Student: The target is a putative bacterial 3-methyladenine DNA glycosylase: MPRSWFARSALIVARELLGKYLVRRYRGRTIAAMITEVEAYTGPEDLASHAARGRRTARTAVMFGPAGRWYVYFTYGMHWLVNIVAGREGHPAAVLIRGVEGVSGPARVARTFRIAGSFTDMPANRRSGLWIEDRGVRVSRIVRGPRVGVGYAGAVWAKKPYRFMVSSVESDSASAPFFFDAESKKNNTLSRRRAHSRS

The starting minibinder is: MRELTREELDEIYDYVYDKEFEEQKEFLKENYPKPGYPPPEYGGPNNPLVPNMDDLKYAKKMRKLRKELIEKAAK

Folding the sequences together gives this model.
């Protein structure tokens, strides 16, 4: 996806990321899976965001930069969280990738795609080796809910329905598997081998 | 400079990936508030209990390390 595609509100980018493919070039191979769950962090008004109240720090500086750049940080859960910067430059917004087909949970997404902090501030393009593709999957139904683990943001912001999940896709838009076996796309499932859940 | 085998390149990428994990773990342990600190939740990019880190500087350091390891192995 071009940079301009990400330079829209985090709510729009988050919803449109559903059905797109997260793609990672790793050791001369390409792994890819359809994005199934995301969370939007909308800007300085969003008390769940690192950049809440316009907080610009060495950590949050990437969020104020150009859209379509990765923001990857390590948490006390001892795992990486993968975010992509959204919105106009100077407006600190991002979308967290929480799930892809076959892999539930943001830590597992990062581990499965072998994404760590060295991707921070890299553009989401083929040259960086981590990017997003439109493969023609049409999401027919999404569900919304509160973001996970944002209780520190207070009652108003913790309840915002800024988590978006695929509920269904159109059956003729089936996806290719991510790391194991392209043959599973016929059945809209991963191959008989499991996606790796550890790193 | 020789070309690395797939196995040699895989080892370097895995080494750097594991090193990023271990260094971040040690950073959090050294800067984590006292015992009983609740684990940060997965959903938010900003838990106010997590120490501030220069993520961009760290990313550049680790990319440089990987490049140096590749060059050294290819000598």
């Amino acid at each position: 996806m071009p940079r301009s595609w990400f330079a829209r509100s985090a709510l729009i980018v988050a919803r449109e990321l559903l059905g797109k493919y997260l793609v990672r070039r790793y050791r001369g191979r390409t792994i890819a899976a359809m994005i199934t769950e995301v969370e939007a962090y909308t800007g300085p008004e969003d008390l769940a965001s690192h950049a809440a109240r316009g907080r610009r720090t060495a950590r949050t500086a990437v969020m104020f930069g150009p859209a379509g750049r990765w923001y990857v940080y390590f948490t006390y859960g001892m795992h990486w969280l993968v975010n992509i910067v959204a919105g106009r430059e100077g407006h600190p917004a991002a979308v967290l990738i929480r799930g892809v087909e076959g892999v539930s949970g943001p830590a597992r997404v990062a581990r499965t795609f072998r994404i760590a902090g060295s991707f921070t501030d890299m553009p989401a393009n083929r040259r960086s080796g981590l990017w997003i593709e439109d493969r023609g999957v049409r999401v027919s139904r999404i569900v919304r809910g509160p973001r996970v683990g944002v209780g520190y943001a207070g009652a108003v912001w913790a309840k915002k329905p800024y988590r978006f999940m695929v509920s269904s896709v159109e059956s003729d838009s089936a996806s290719a598997p991510f790391f194991f076996d392209a043959e599973s796309k016929k059945n809209n499932t991963l191959s008989r081998r499991r996606a790796h859940s550890r790193s | 400079m020789r070309e690395l085998t797939r196995e040699e390149l895989d080892e370097i990428y895995d080494y750097v990936y594991d090193k990023e994990f271990e260094e971040q773990k040690e950073f959090l342990k050294e800067n984590y508030p006292k015992p009983g600190y609740p684990p940060p939740e997965y959903g938010g990019p900003n838990n106010p209990l997590v120490p501030n880190m220069d993520d961009l500087k760290y990313a550049k350091k680790m990319r440089k390390l990987r490049k140096e390891l590749i060059e050294k192995a290819a000598k």

Tutor: All structures and effects on binding here are computed, not measured, and reflect how a structure prediction model judges the interface.

Student: What does D55Y do, in the binder's second helix?

Tutor: Predicted affinity rises, and this becomes the working design. Aspartate forms a salt bridge with target R59. Tyrosine gives that up but still lies against R59, reaches Y73 and T120, and hydrogen-bonds to the F74 backbone. This partly aromatic patch seems to suit a ring with a polar tip.

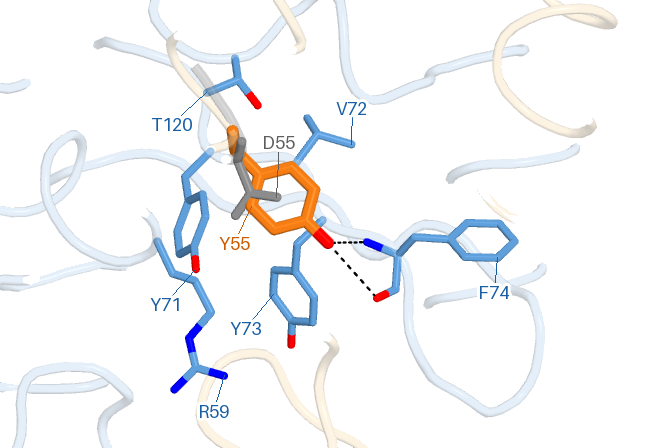
D55Y beside target R59, Y73, F74 and T120, with the old side chain gray, the new one orange and target residues blue. The close-ups each come from a single predicted structure, whose polar contacts are dashed; the text follows the consensus of the predictions, so the two can differ.

Student: And N46H in the binder's long loop, with R66E in the second helix?

Tutor: The mutant ranks about level, so neither is kept. Histidine stays against target Y41, S49 and H50, trading hydrogen bonds to A48 and H50 for one to N83. Binder R66 only grazes target S118, so there is probably little to lose there.

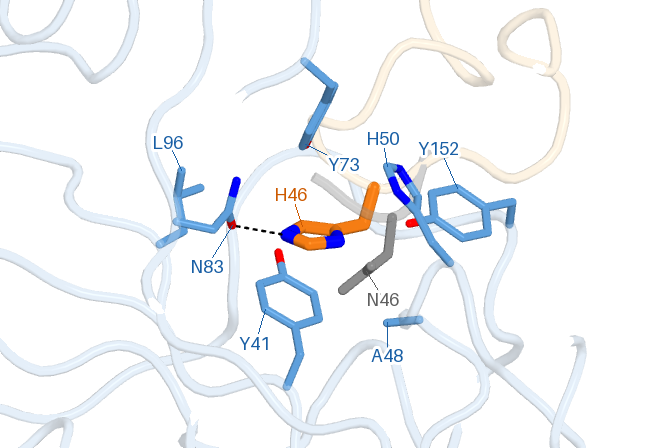
N46H among target Y41, H50, N83 and Y152.

Student: What about D14Y, in the first helix?

Tutor: It scores far below the working design. Aspartate forms salt bridges with target R27 and R114 and a hydrogen bond with Y26. The mutant cannot be placed reliably, but removing a negative charge between two arginines is a likely cause.

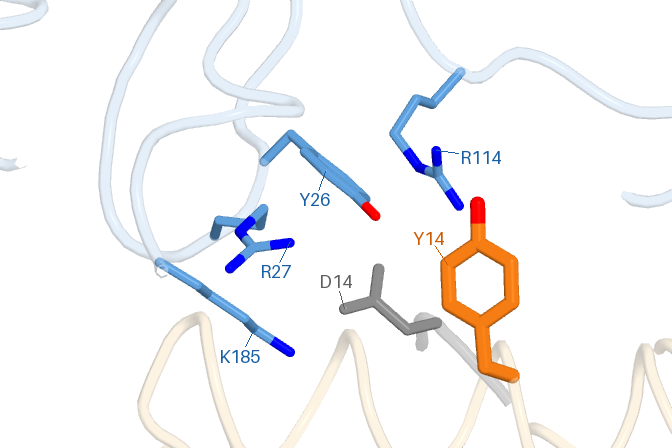
D14Y laid onto the working design's pose, near target Y26, R27 and R114.

Student: Suppose E20A in the first helix comes with N46L.

Tutor: Predicted binding is much weaker, and the pose is uncertain. Binder E20 hydrogen-bonds to target S118 and the backbone of G117 and S118, while the binder's N46 side chain bonds to the target backbone at A48 and H50. Neither nonpolar side chain can do that, though this pair alone cannot show which loss matters.

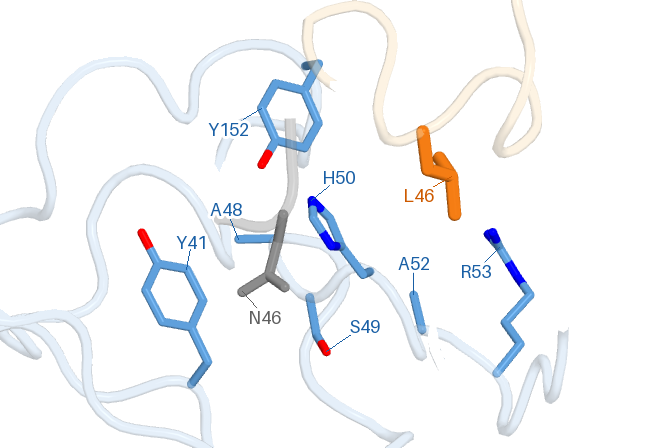
N46L overlaid on the working design's pose, near target A48, S49 and H50.

Student: How does V50Y in the loop fare?

Tutor: It is computed to be neutral, and valine stays. The ring touches target Y73 and T75 instead of H50 and Y73, and the binder's backbone still bonds to target R59. It looks like an even exchange.

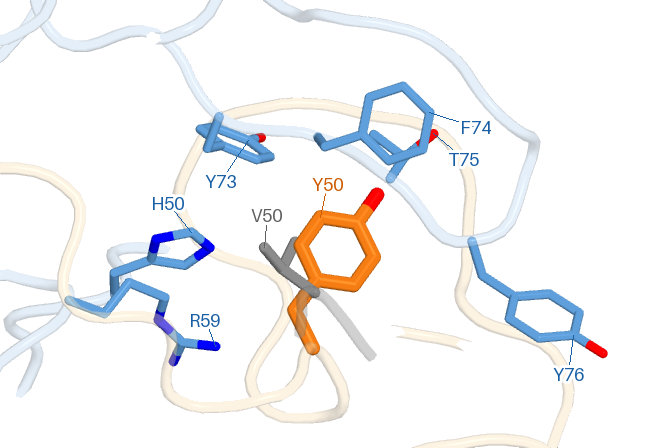
V50Y with target H50, R59, Y73 and T75.

Student: And nearby P48V?

Tutor: That ranks lower. Proline rests on target Y152, whereas valine finds no lasting partner, and binder Y58 also loses contact with target W80. Proline's rigid ring may help hold the loop in shape.

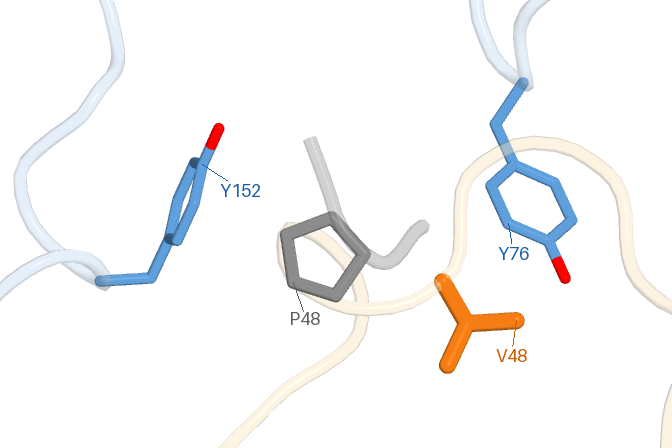
P48V near target Y76 and Y152.

Student: What happens with N46P by itself?

Tutor: Predicted affinity hardly moves, so asparagine remains. Proline gives up the hydrogen bonds to target A48, H50 and Y152 and merely brushes Y152. Those bonds appear dispensable, which points toward E20A as the trouble in the earlier pair.

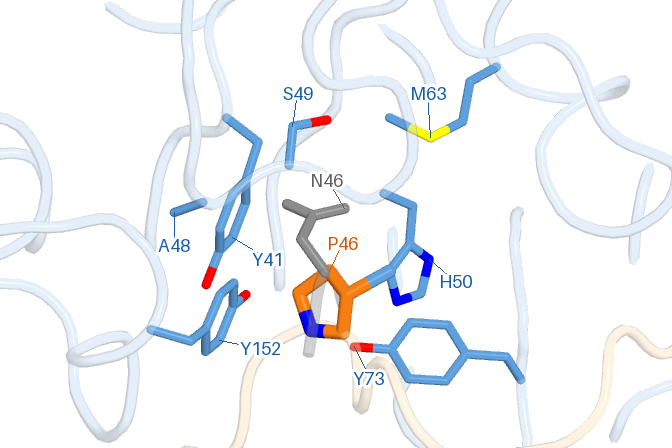
N46P near target A48, H50 and Y152.

Student: And its loop neighbor, P45Q?

Tutor: It scores alongside the working design and is set aside. Glutamine keeps contact with target Y41 and Y73, loses L96 and adds a hydrogen bond to N83. The rearrangement brings no apparent net benefit.

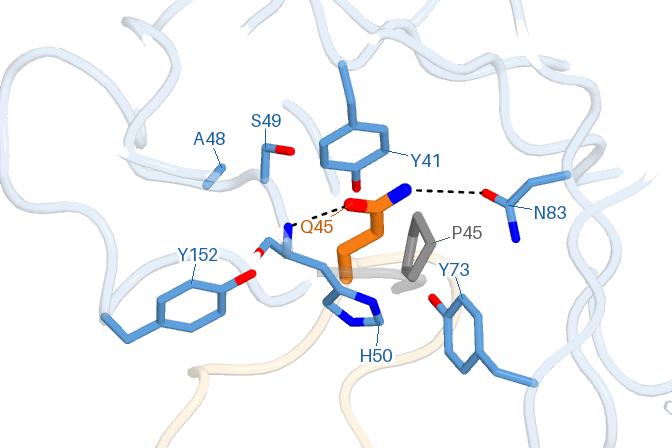
P45Q among target Y41, H50, Y73 and N83.

Student: Back in the first helix, what does D10E do?

Tutor: Predicted binding is essentially unchanged, and D10 stays. Aspartate lies against target R27, while the longer glutamate forms a salt bridge with R29. Either acid seems acceptable beside this arginine-rich stretch.

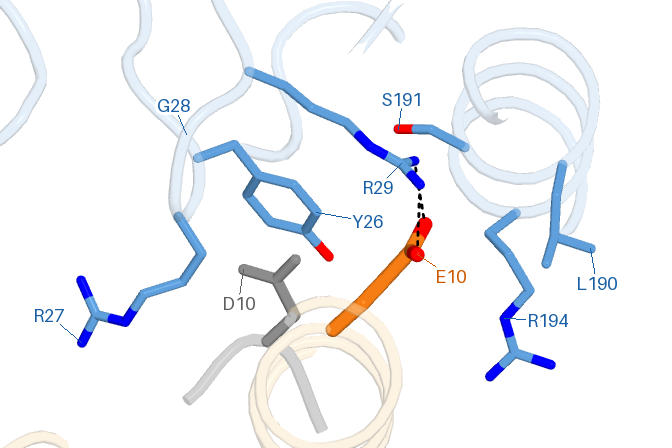
D10E beside target R27, G28 and R29.

Student: What about Y13E, one turn along?

Tutor: It is computed to be favorable and joins the working design. Tyrosine has no consistent partner, but glutamate forms a salt bridge with target R24, and binder D14 now nestles against target Y26. The added acid probably complements this positive surface.

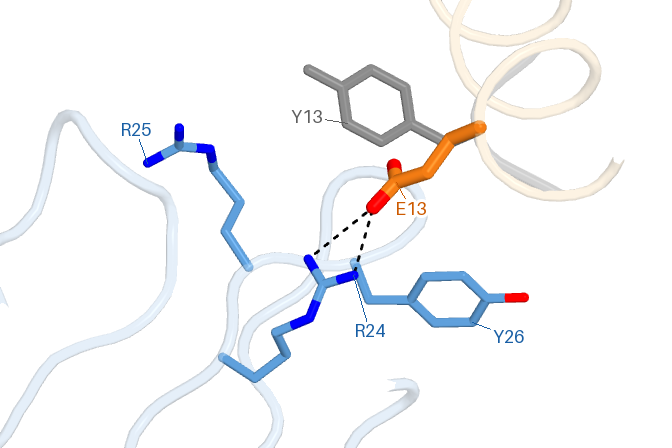
Y13E beside target R24, R25 and Y26.

Student: How about N47Y in the loop, with L56Y in the second helix?

Tutor: Predicted affinity falls. Binder Y47 keeps target Y152 but loses asparagine's hydrogen bond to H50. Binder Y56 keeps target D121 but loses leucine's nonpolar contacts with A61 and V62. The binder also shifts, so the rings may be too bulky, though neither can be blamed alone.

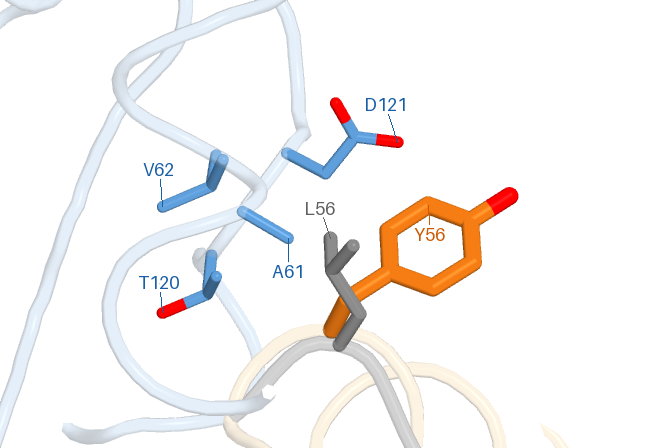
L56Y near target A61, V62 and D121.

Student: And Y32P in the loop, with Y58F in the second helix?

Tutor: This mutant ranks higher, and both mutations carry forward. Binder Y32 has no stable contact. Proline only skims target Y76, but its binder neighbors now engage that ring, N31 through a backbone hydrogen bond and P33 through packing. At binder position 58, either ring sits against target W80 and G117. Proline may set the loop's shape, or losing the hydroxyl may suit the W80 surface; the effects are not separated.

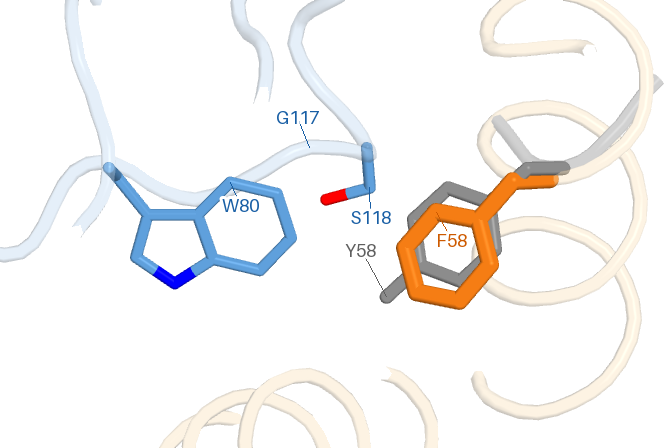
Y58F beside target W80, G117 and S118.

Student: What comes of L28I in the first helix, with N46F?

Tutor: The ranking is about the same, so neither is adopted. Isoleucine keeps target F74 and Y76 and adds M78. Phenylalanine reaches target M63 and Y71 but drops the hydrogen bond to Y41. Binder N31 and L56 also lose contacts, perhaps offsetting the gains.

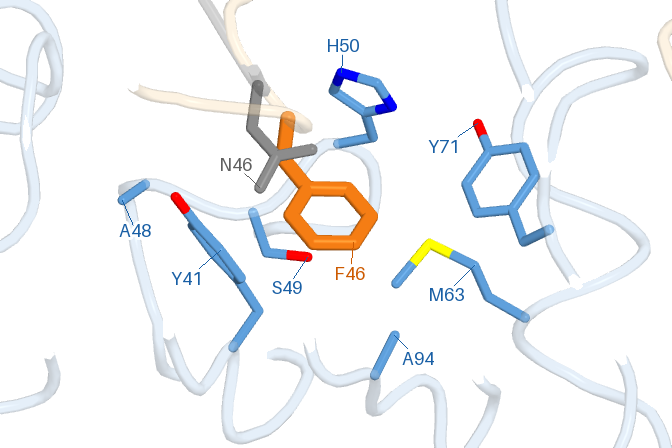
N46F among target Y41, H50, M63 and Y71.

Student: What does E20R do?

Tutor: Predicted affinity falls sharply, with no dependable pose. Arginine is longer, positive and unable to accept the hydrogen bonds that glutamate takes from target G117 and S118. Both mutants lacking E20 fare badly, suggesting that its carboxylate is an anchor.

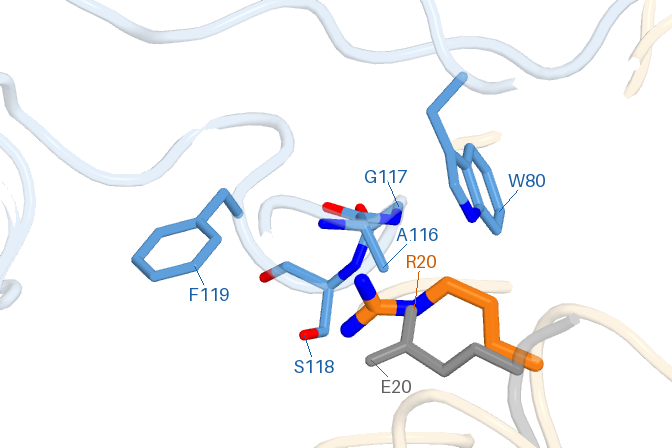
E20R superimposed on the working design's pose, near target A116, G117 and S118.

Student: And L49G, in the loop?

Tutor: There is no appreciable change in predicted binding, and leucine is retained. Both residues make a backbone-to-backbone hydrogen bond with target Y76, which needs no side chain.

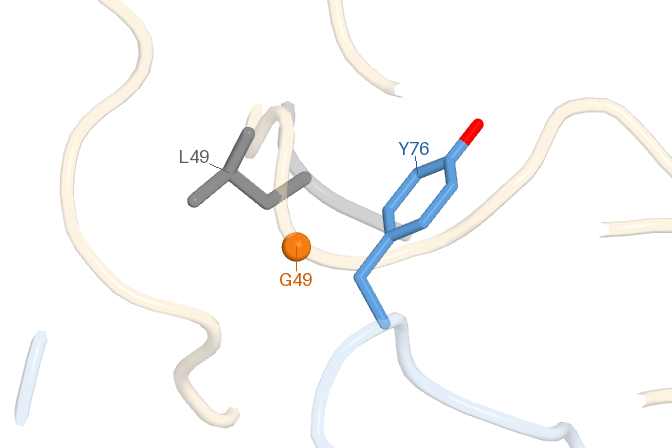
L49G beside target Y76.

Student: What about F21Y and Q24M together, in the first helix?

Tutor: They score about even with the working design and are left out. Binder position 21 still touches target F74 and M78, and position 24 still touches F74 and W80. The replacements seem to cover much the same nonpolar surface.

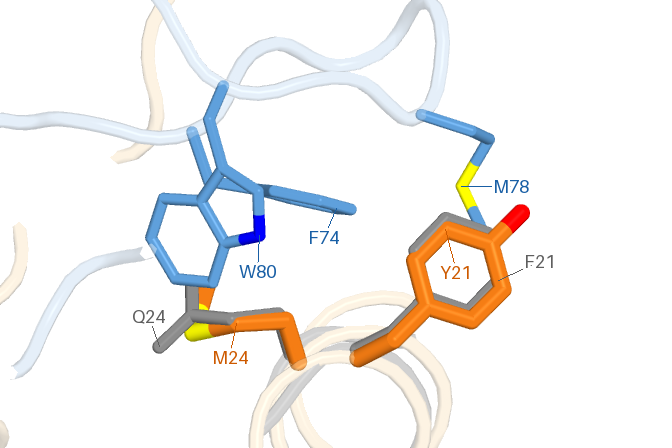
F21Y and Q24M with target F74, M78 and W80.

Student: Which design ranks highest overall?

Tutor: The one carrying Y13E, Y32P, D55Y and Y58F, which scores far above the start and has a confidently predicted interface: MRELTREELDEIEDYVYDKEFEEQKEFLKENPPKPGYPPPEYGGPNNPLVPNMDYLKFAKKMRKLRKELIEKAAK

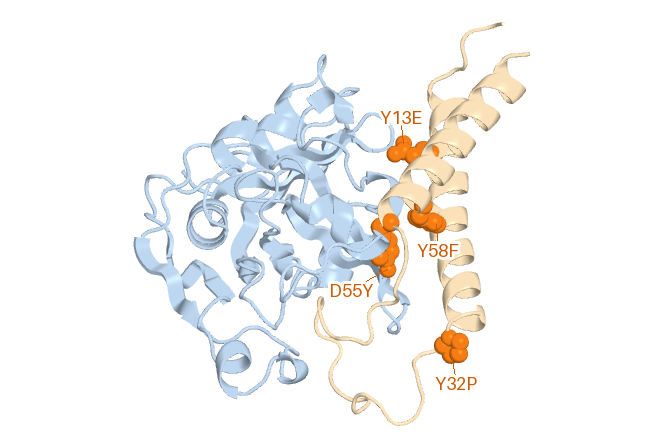
The whole final complex, with the target pale blue, the binder pale orange and side chains that differ from the start as orange spheres.

Student: So what does this target want from a binder?

Tutor: The predictions favor acids along the binder's first helix: E13 for target R24, D14 for R27 and R114, and E20 for G117 and S118. Farther along, binder positions 21, 24 and 28 cover the surface around target F74 with sizable uncharged side chains.

In the second helix, they favor Y55 against target R59 and Y73, leucine at 56 beside target A61 and V62, and a ring at 58 on target W80. In the binder's loop they favor keeping P48, and P32 is favorable together with F58. Binder positions 45, 46, 49 and 50 tolerate some change without any predicted gain.

They argue against replacing D14 or E20 with a nonacidic residue, putting valine at 48, or placing tyrosines at both 47 and 56.